Engineer: The nanobody covers a mostly helical surface of MIF4G domain-containing protein B-like, from Clupeocephala, where hydrophobic side chains lie among charged ones. Both chains are numbered sequentially, without an antibody numbering scheme.

The target, possibly one domain of the protein, is: MRLHSVQNCSELFEHLTVSFELSNVIVDQSLKDQIFSREAGRICYTIIQAEAKQTNGNVFRRNLLNRLQQKFKAREETRKRSTQEWVCLVSFICNIFDYLKVKNCLLF

The starting nanobody is: QVQLQESGGGLVQAGGSLRLSCAASRSIRRWLLINWYRQPPGMQRELVATIIIPPITFYADSVKGRFTISRDRARNTVYLQMNSLKPEDTGVYYCNAFQNPRFRGEFEDYWGQGTQVTVSS

Here is the predicted structure of the unmutated complex.
């Protein structure tokens, strides 16, 4: 276990918070903007790869997958409520699978 | 309330360069996700470039190697450096940003009004 200064502990907390918040923002934008959703899988993949190179680097990936599971479970209500959000969800999931290929099958 | 203002557009010959700026009307401490979009004449808006808080950048295939997105946190400004411009790059360029605080699972996004870029052949 690495023991660091008060600044290092504060920086770690901020990093984890930013990773969590970033995953939320990307999911929300991907569900409301079809143009963004078509590119979001590449963005997510790059963030996941960059995060994996760091100690304890799974906050973004874990929250992303949790949020996608929640949205997927609610997909029928989404389809009834908003065709645009439904199309965005499908585009986002398909784009993520394209970038997470074999590993995507294991993650979902 | 934050407002975004793009600047730096104009008329340029093919092969030329422009630098677009996107400045916030007040200080934003955390710009989580910042995008540049463009809308060519008579066409659908398209995503051009993205930068996130870790300075990881993303580009549309059509602009890779020619455009560079960067952020100056001290000036609260994001830039899009556009080199080797082509007539196909003509359009209105918009910046779009997302920030904290986020409340009850909601976030606030902000859009500029756009800046015209025209690339002549």
């Amino acid at each position: 276990m690495r023991l660091h200064s008060v600044q290092n502990c504060s920086e770690l907390f901020e990093h984890l918070t930013v990773s969590f918040e970033l995953s939320n923002v990307i999911v929300d934008q991907s569900l409301k903007d079809q143009i963004f959703s078509r590119e979001a899988g590449r963005i997510c993949y790059t963030i996941i790869q960059a995060e994996a190179k760091q100690t304890n680097g799974n906050v973004f990936r874990r929250n992303l997958l949790n949020r996608l599971q929640q949205k997927f479970k609610a997909r029928e209500e989404t389809r009834k409520r908003s065709t645009q959000e439904w199309v965005c969800l499908v585009s986002f999931i398909c784009n993520i699978f394209d970038y997470l290929k074999v590993k995507n099958c294991l993650l979902f | 309330q934050v407002q975004l203002q793009e600047s730096g557009g104009g008329l340029v010959q093919a092969g030329g360069s422009l630098r677009l700026s996107c400045a916030a009307s007040r200080s934003i401490r955390r710009w989580l996700l910042i995008n540049w979009y463009r809308q060519p004449p008579g066409m659908q808006r398209e995503l051009v470039a993205t930068i996130i808080i870790p300075p990881i950048t993303f580009y549309a295939d059509s602009v890779k190697g020619r455009f560079t997105i960067s952020r100056d946190r001290a000036r609260n400004t994001v830039y899009l450096q556009m080199n080797s411009l082509k007539p196909e790059d003509t359009g209105v360029y918009y910046c779009n940003a997302f920030q904290n605080p986020r409340f009850r699972g909601e976030f606030e996004d902000y859009w500029g009004q756009g800046t015209q870029v025209t690339v002549s052949s």

Analyst: Every structure and outcome here is computed, and none is measured.

Engineer: Take L33G+R102L+D109Q. In the binder, CDR1's Leu33 rests on target Val25 and Phe36. In CDR3, Arg102 has no steady partner, while Asp109 forms a salt bridge with target Lys32.

Analyst: The variant is predicted to bind far worse, with no reliable pose. Losing a hydrophobic side chain and a charge pair could both contribute.

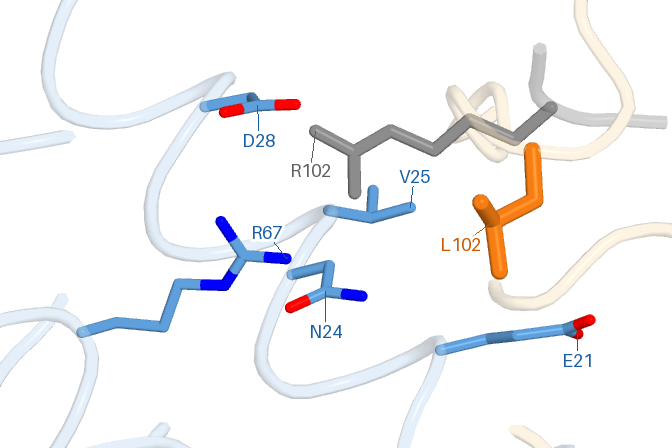
R102L near target Glu21, Asn24, Val25 and Asp28, with the old side chain gray, the new one orange and target residues blue. These views use one predicted model apiece and draw its polar contacts as dashes; the text counts only contacts that most of the models share.

Engineer: What about R30Y+F58Y+N100R? Binder Arg30 grazes target Val18 and Glu21, Phe58 in CDR2 lies against target Ile43 and Thr46, and Asn100 in CDR3 hydrogen-bonds to Glu21.

Analyst: Predicted binding is about unchanged, so the baseline stays. Tyr30 finds no steady partner, Tyr58 hydrogen-bonds to target Glu39, and Arg100 pairs with target Glu14 and Glu21. Losses elsewhere, including hydrogen bonds to target Asp33 and Arg42, may offset these gains.

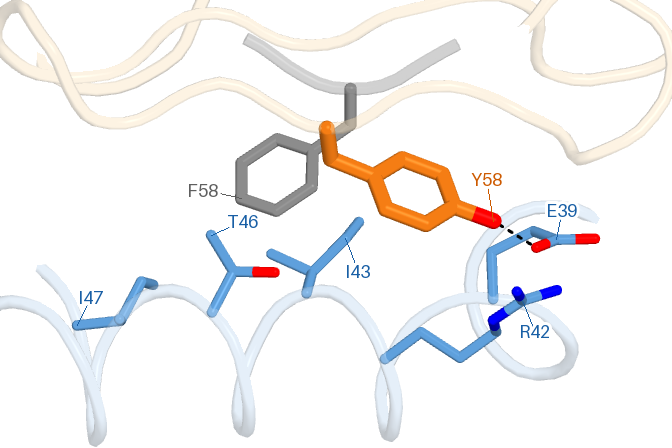
F58Y beside target Glu39, Arg42, Ile43 and Thr46.

Engineer: And L33M+F98L? Binder Leu33 touches target Val25 and Phe36, and CDR3's Phe98 touches Val25 and Gln29.

Analyst: This pair is expected to help and becomes the baseline. Met33 reaches target Ile26 and keeps Phe36, while Leu98 stays on Gln29. Flexible methionine may fit this hydrophobic patch better, though either replacement could be responsible.

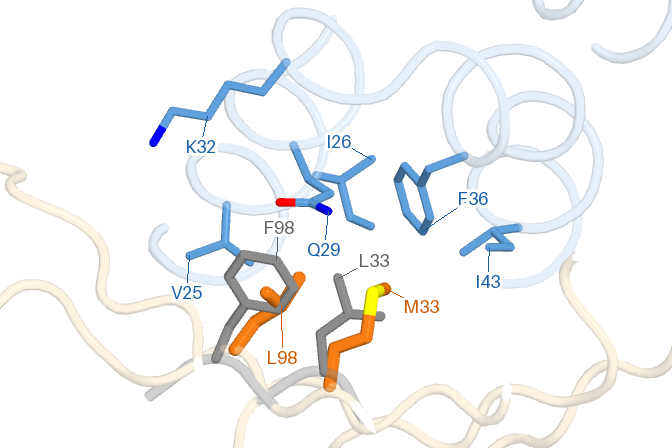
L33M+F98L among target Val25, Ile26, Gln29 and Phe36.

Engineer: How does N100K+D109E fare? Binder Asn100 hydrogen-bonds to target Glu21, and Asp109 now only brushes target Gln29.

Analyst: The predicted effect is neutral, and neither is kept. Lys100 forms a salt bridge with Glu21, while Glu109 bonds to Gln29 and pairs with target Lys32. Exposed charge pairs may barely repay the cost of shedding water.

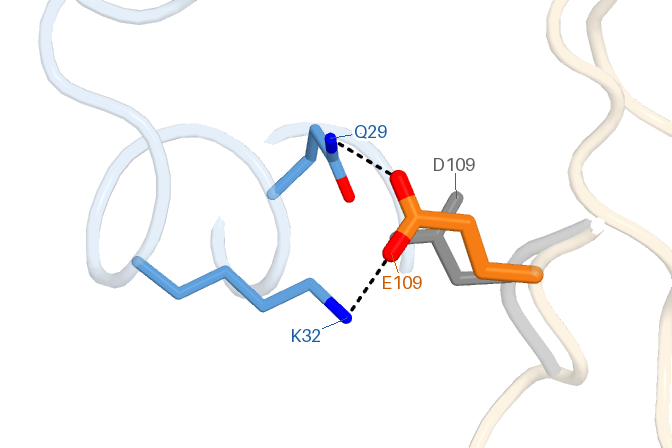
D109E with target Gln29 and Lys32.

Engineer: Consider T50D+D109L. Binder Thr50, in CDR2, lightly touches target Ile43, as Asp109 does Gln29.

Analyst: It is far less likely to bind, by the model, and no dependable pose emerges. A charge beside isoleucine and a leucine in polar surroundings are both plausible mismatches.

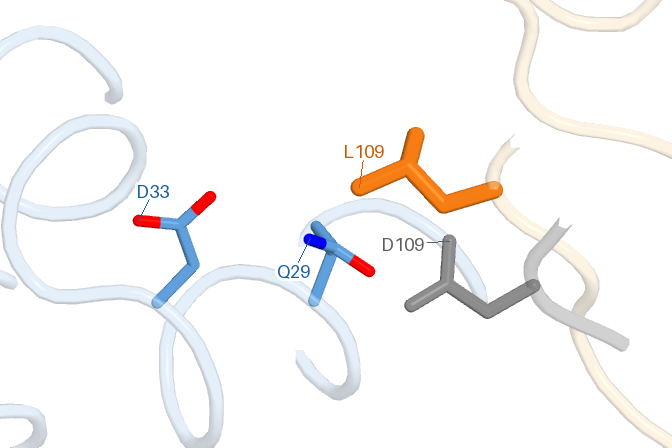
D109L near target Gln29 and Asp33.

Engineer: What of L32G+F107L+D109I? CDR1's Leu32 sits on target Glu21 and Val25, CDR3's Phe107 spans target Val25, Asp28 and Lys32, and Asp109 skims Gln29.

Analyst: Together they are predicted to impair binding severely. Gly32 has no steady contact, Leu107 retains only Val25, and Ile109 still just skims Gln29. Reduced packing around Val25 is a likely cause.

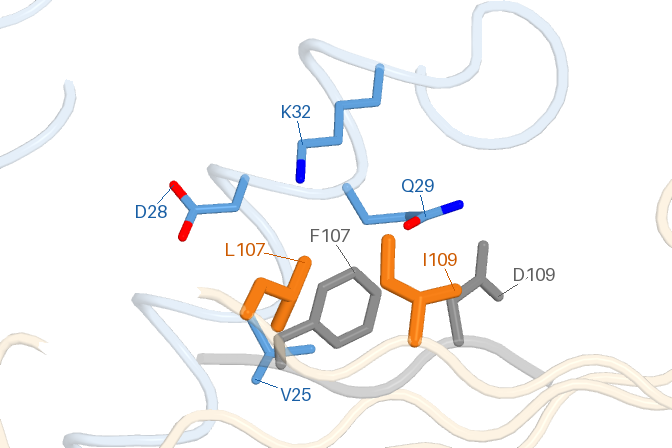
F107L+D109I alongside target Val25, Asp28, Gln29 and Lys32.

Engineer: Then L32A+N96D? Binder Leu32 covers target Glu21 and Val25, while Asn96 in CDR3 hardly meets target Gln29.

Analyst: The predicted effect is strongly negative, leaving no trustworthy pose. Alanine may be too short to cover Val25, though the added charge could also matter.

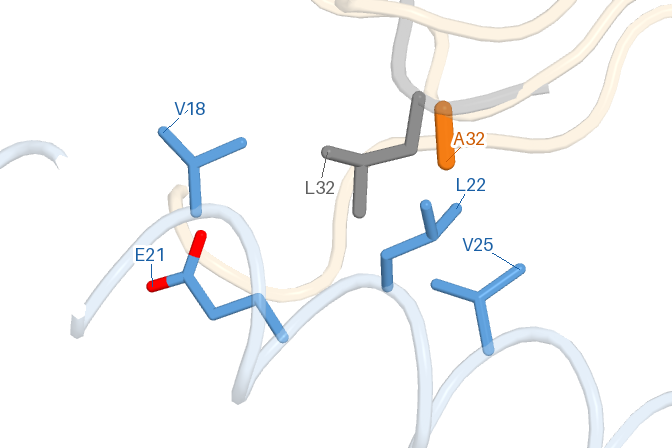
L32A facing target Val18, Glu21, Leu22 and Val25.

Engineer: How about M33A+F58Y+Y59M? Binder Met33 contacts target Ile26 and Phe36, Phe58 contacts Ile43 and Thr46, and the backbone of CDR2's Tyr59 hydrogen-bonds to target Arg42.

Analyst: These are expected to hurt badly, and the pose is uncertain. Tyr58 was tolerated earlier, which points toward lost packing at binder position 33 or the replacement at 59.

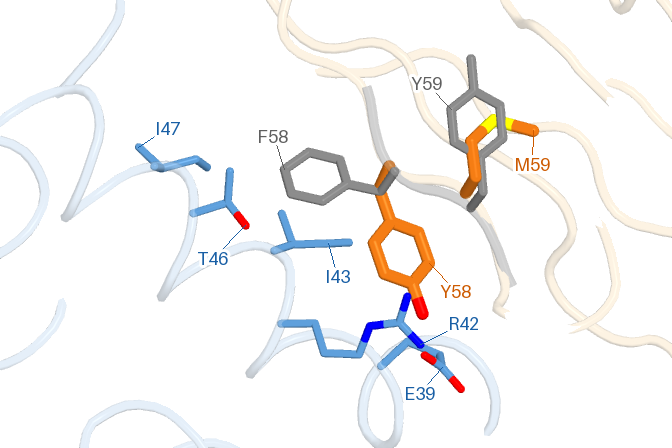
F58Y+Y59M laid onto the earlier design's pose, near target Glu39, Arg42, Ile43 and Thr46.

Engineer: What happens with I53A+F58D+D109E? CDR2's Ile53 leans on target Val18, Phe58 on Ile43 and Thr46, and Asp109 brushes Gln29.

Analyst: The variant is predicted to bind better, and all three carry forward. Ala53 loses its contact, but Asp58 forms a salt bridge with target Arg42, which binder Asp61 gives up, and hydrogen-bonds to Thr46. Glu109 bonds to Gln29, though near the like charge of target Asp33. Binder Thr50 and Ile56 gain packing on target Ile43 and Ala50. Aspartate seems well matched to its polar neighbors, but its share of the gain is unknown.

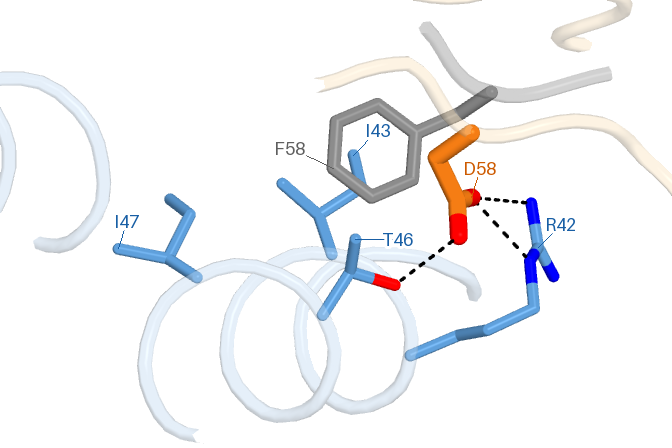
F58D with target Arg42, Ile43, Thr46 and Ile47.

Engineer: And F107Y+E109N? Binder Phe107 now lies across target Asn24, Val25 and Asp28, and Glu109 hydrogen-bonds to Gln29.

Analyst: The model sees little difference, so the baseline holds. Tyr107 keeps Asn24 and Val25, while Asn109 scarcely reaches Gln29. Relief from repulsion by target Asp33 might balance the lost bond.

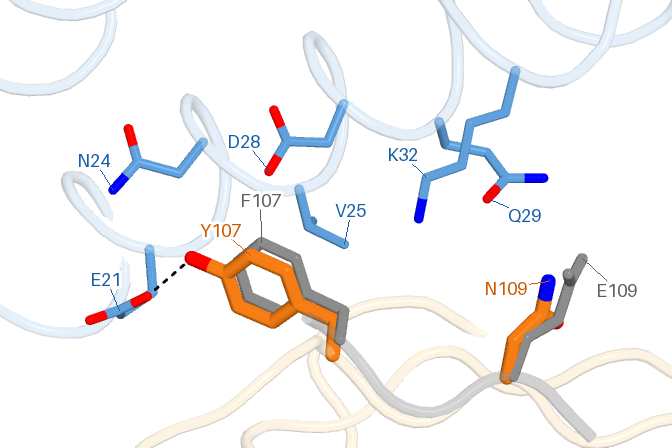
F107Y+E109N near target Asn24, Val25, Asp28 and Gln29.

Engineer: Take D58E+L98E+F107L. Binder Asp58 engages target Arg42, Ile43 and Thr46, Leu98 touches Val25 and Gln29, and Phe107 covers Asn24, Val25 and Asp28.

Analyst: It is predicted to bind much worse, with no convincing pose. Placing a charge beside Val25 while removing a ring there may be costly, so Glu58 cannot be judged separately.

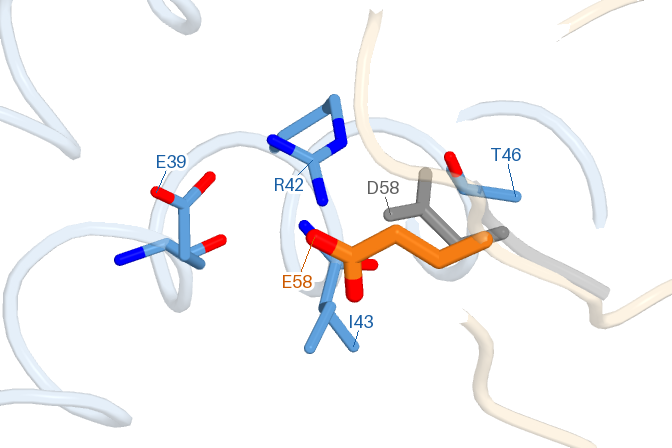
D58E laid onto the earlier design's pose, beside target Glu39, Arg42, Ile43 and Thr46.

Engineer: What about D58L+Y59V? Binder Asp58 bonds to target Arg42 and Thr46, and Tyr59's backbone also holds Arg42.

Analyst: Predicted binding stays roughly level, and neither is adopted. Leu58 nestles against Arg42, Ile43 and Thr46, and Val59 preserves the backbone bond. Packing apparently can substitute for the salt bridge.

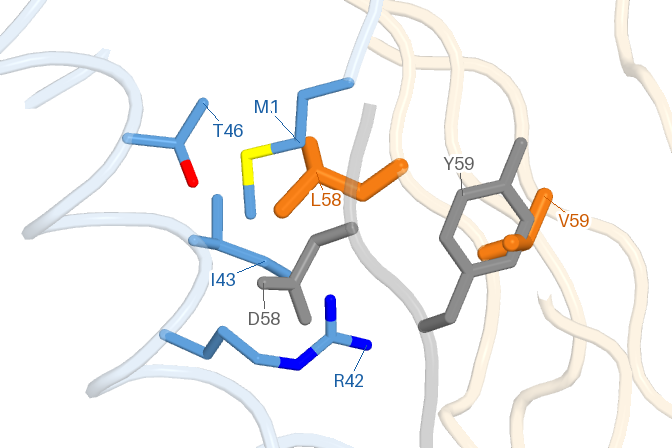
D58L+Y59V near target Arg42, Ile43 and Thr46.

Engineer: How does L32Q+I56L do? Binder Leu32 rests on target Glu21 and Val25, and CDR2's Ile56 on target Ala50.

Analyst: The pair is expected to hurt greatly, and the model finds no credible pose. Glutamine may be too polar for Val25, or leucine's different branching may fit poorly at Ala50.

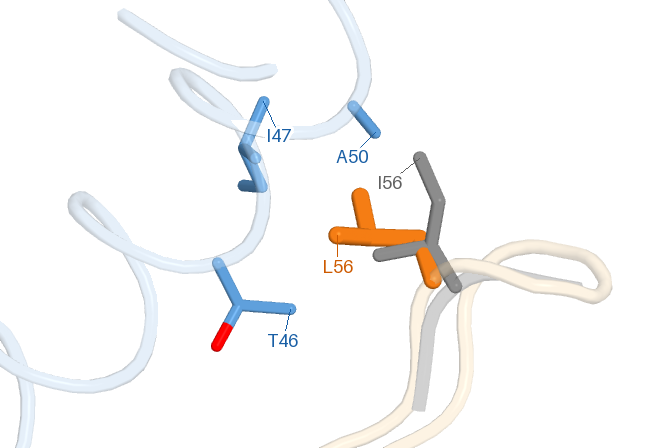
I56L laid onto the earlier design's pose, by target Thr46, Ile47 and Ala50.

Engineer: And Y59F+L98I? Binder Tyr59 makes its backbone bond to target Arg42, and Leu98 touches Val25 and Gln29.

Analyst: Binding becomes far less likely, by the model. The pose shifts, leaving Phe59 without a steady partner and Ile98 grazing target Trp86 and Val90. Since valine was tolerated at binder position 59, isoleucine's branching near the backbone is a suspect, but the contacts don't settle it.

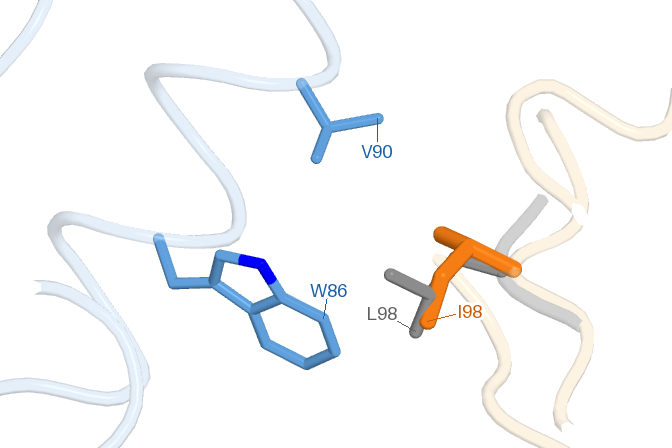
L98I with the old binder laid onto the new pose, near target Trp86 and Val90.

Engineer: Consider L32H+I56L, again with binder Leu32 on target Glu21 and Val25, and Ile56 on Ala50.

Analyst: The predicted effect is sharply negative. The nanobody docks differently, with His32 against target Cys94, Phe97 and Asp98, and Leu56 on target Phe108. The original site may depend on Leu32, although I56L again clouds that inference.

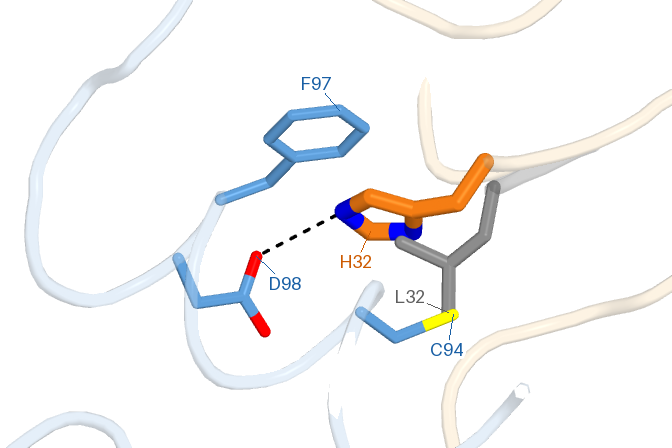
L32H with the old binder laid onto the new pose, near target Cys94, Phe97 and Asp98.

Engineer: What of I28L+N100K? CDR1's Ile28 has no steady target contact, and binder Asn100 hydrogen-bonds to target Glu21.

Analyst: This is predicted to improve binding, and both are kept. Leu28 still has no steady partner, while Lys100 forms a salt bridge with Glu21. That pairing may help, but it appeared earlier in a neutral variant, so the contacts don't fully explain the gain.

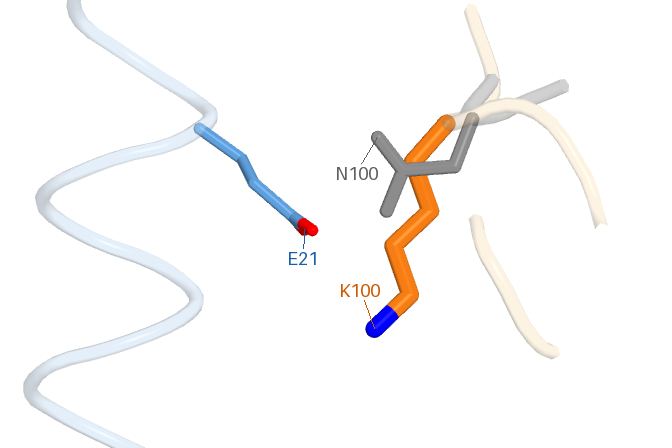
N100K beside target Glu21.

Engineer: Which design comes out best overall?

Analyst: That one, carrying I28L+L33M+I53A+F58D+F98L+N100K+D109E. It is predicted to bind far better than the start, with a confidently modelled interface.

Its sequence is: QVQLQESGGGLVQAGGSLRLSCAASRSLRRWLMINWYRQPPGMQRELVATIIAPPITDYADSVKGRFTISRDRARNTVYLQMNSLKPEDTGVYYCNALQKPRFRGEFEEYWGQGTQVTVSS

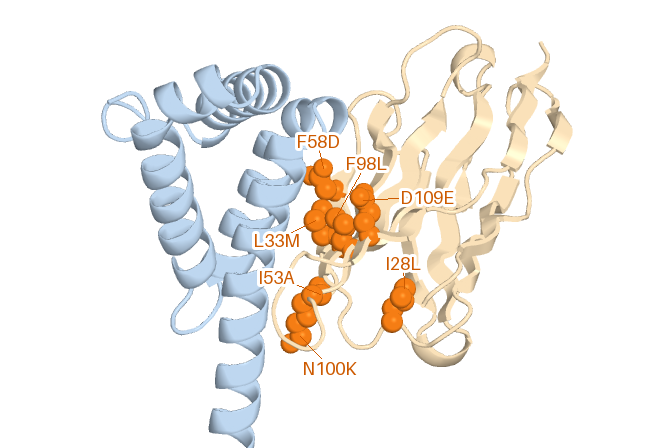
The whole final complex, with the target pale blue, the binder pale orange and side chains that differ from the start as orange spheres.

Engineer: So what does this target want from a binder?

Analyst: The predictions favor hydrophobic cover for target Leu22, Val25, Ile26 and Phe36, supplied by leucine at binder positions 32 and 98, methionine at 33 and an aromatic ring at 107. Binder Ile52 and Ile56 extend that cover to target Ile47 and Ala50, while framework residues rest on Ile35 and Glu39.

Around this core they favor complementary charges, with binder Lys100 facing target Glu21, Glu109 facing Gln29 and Lys32, and Asp58 facing Arg42. Some of these look negotiable, since variants with Leu58 or Asn109 hold level.

They argue against tiny side chains at binder positions 32 and 33, polar ones at 32, acids at 50, 96 or 98, isoleucine at 98, leucine at 56 or 107, and hydrophobic residues at 109. Each appears only alongside other replacements, so these cautions remain inferences.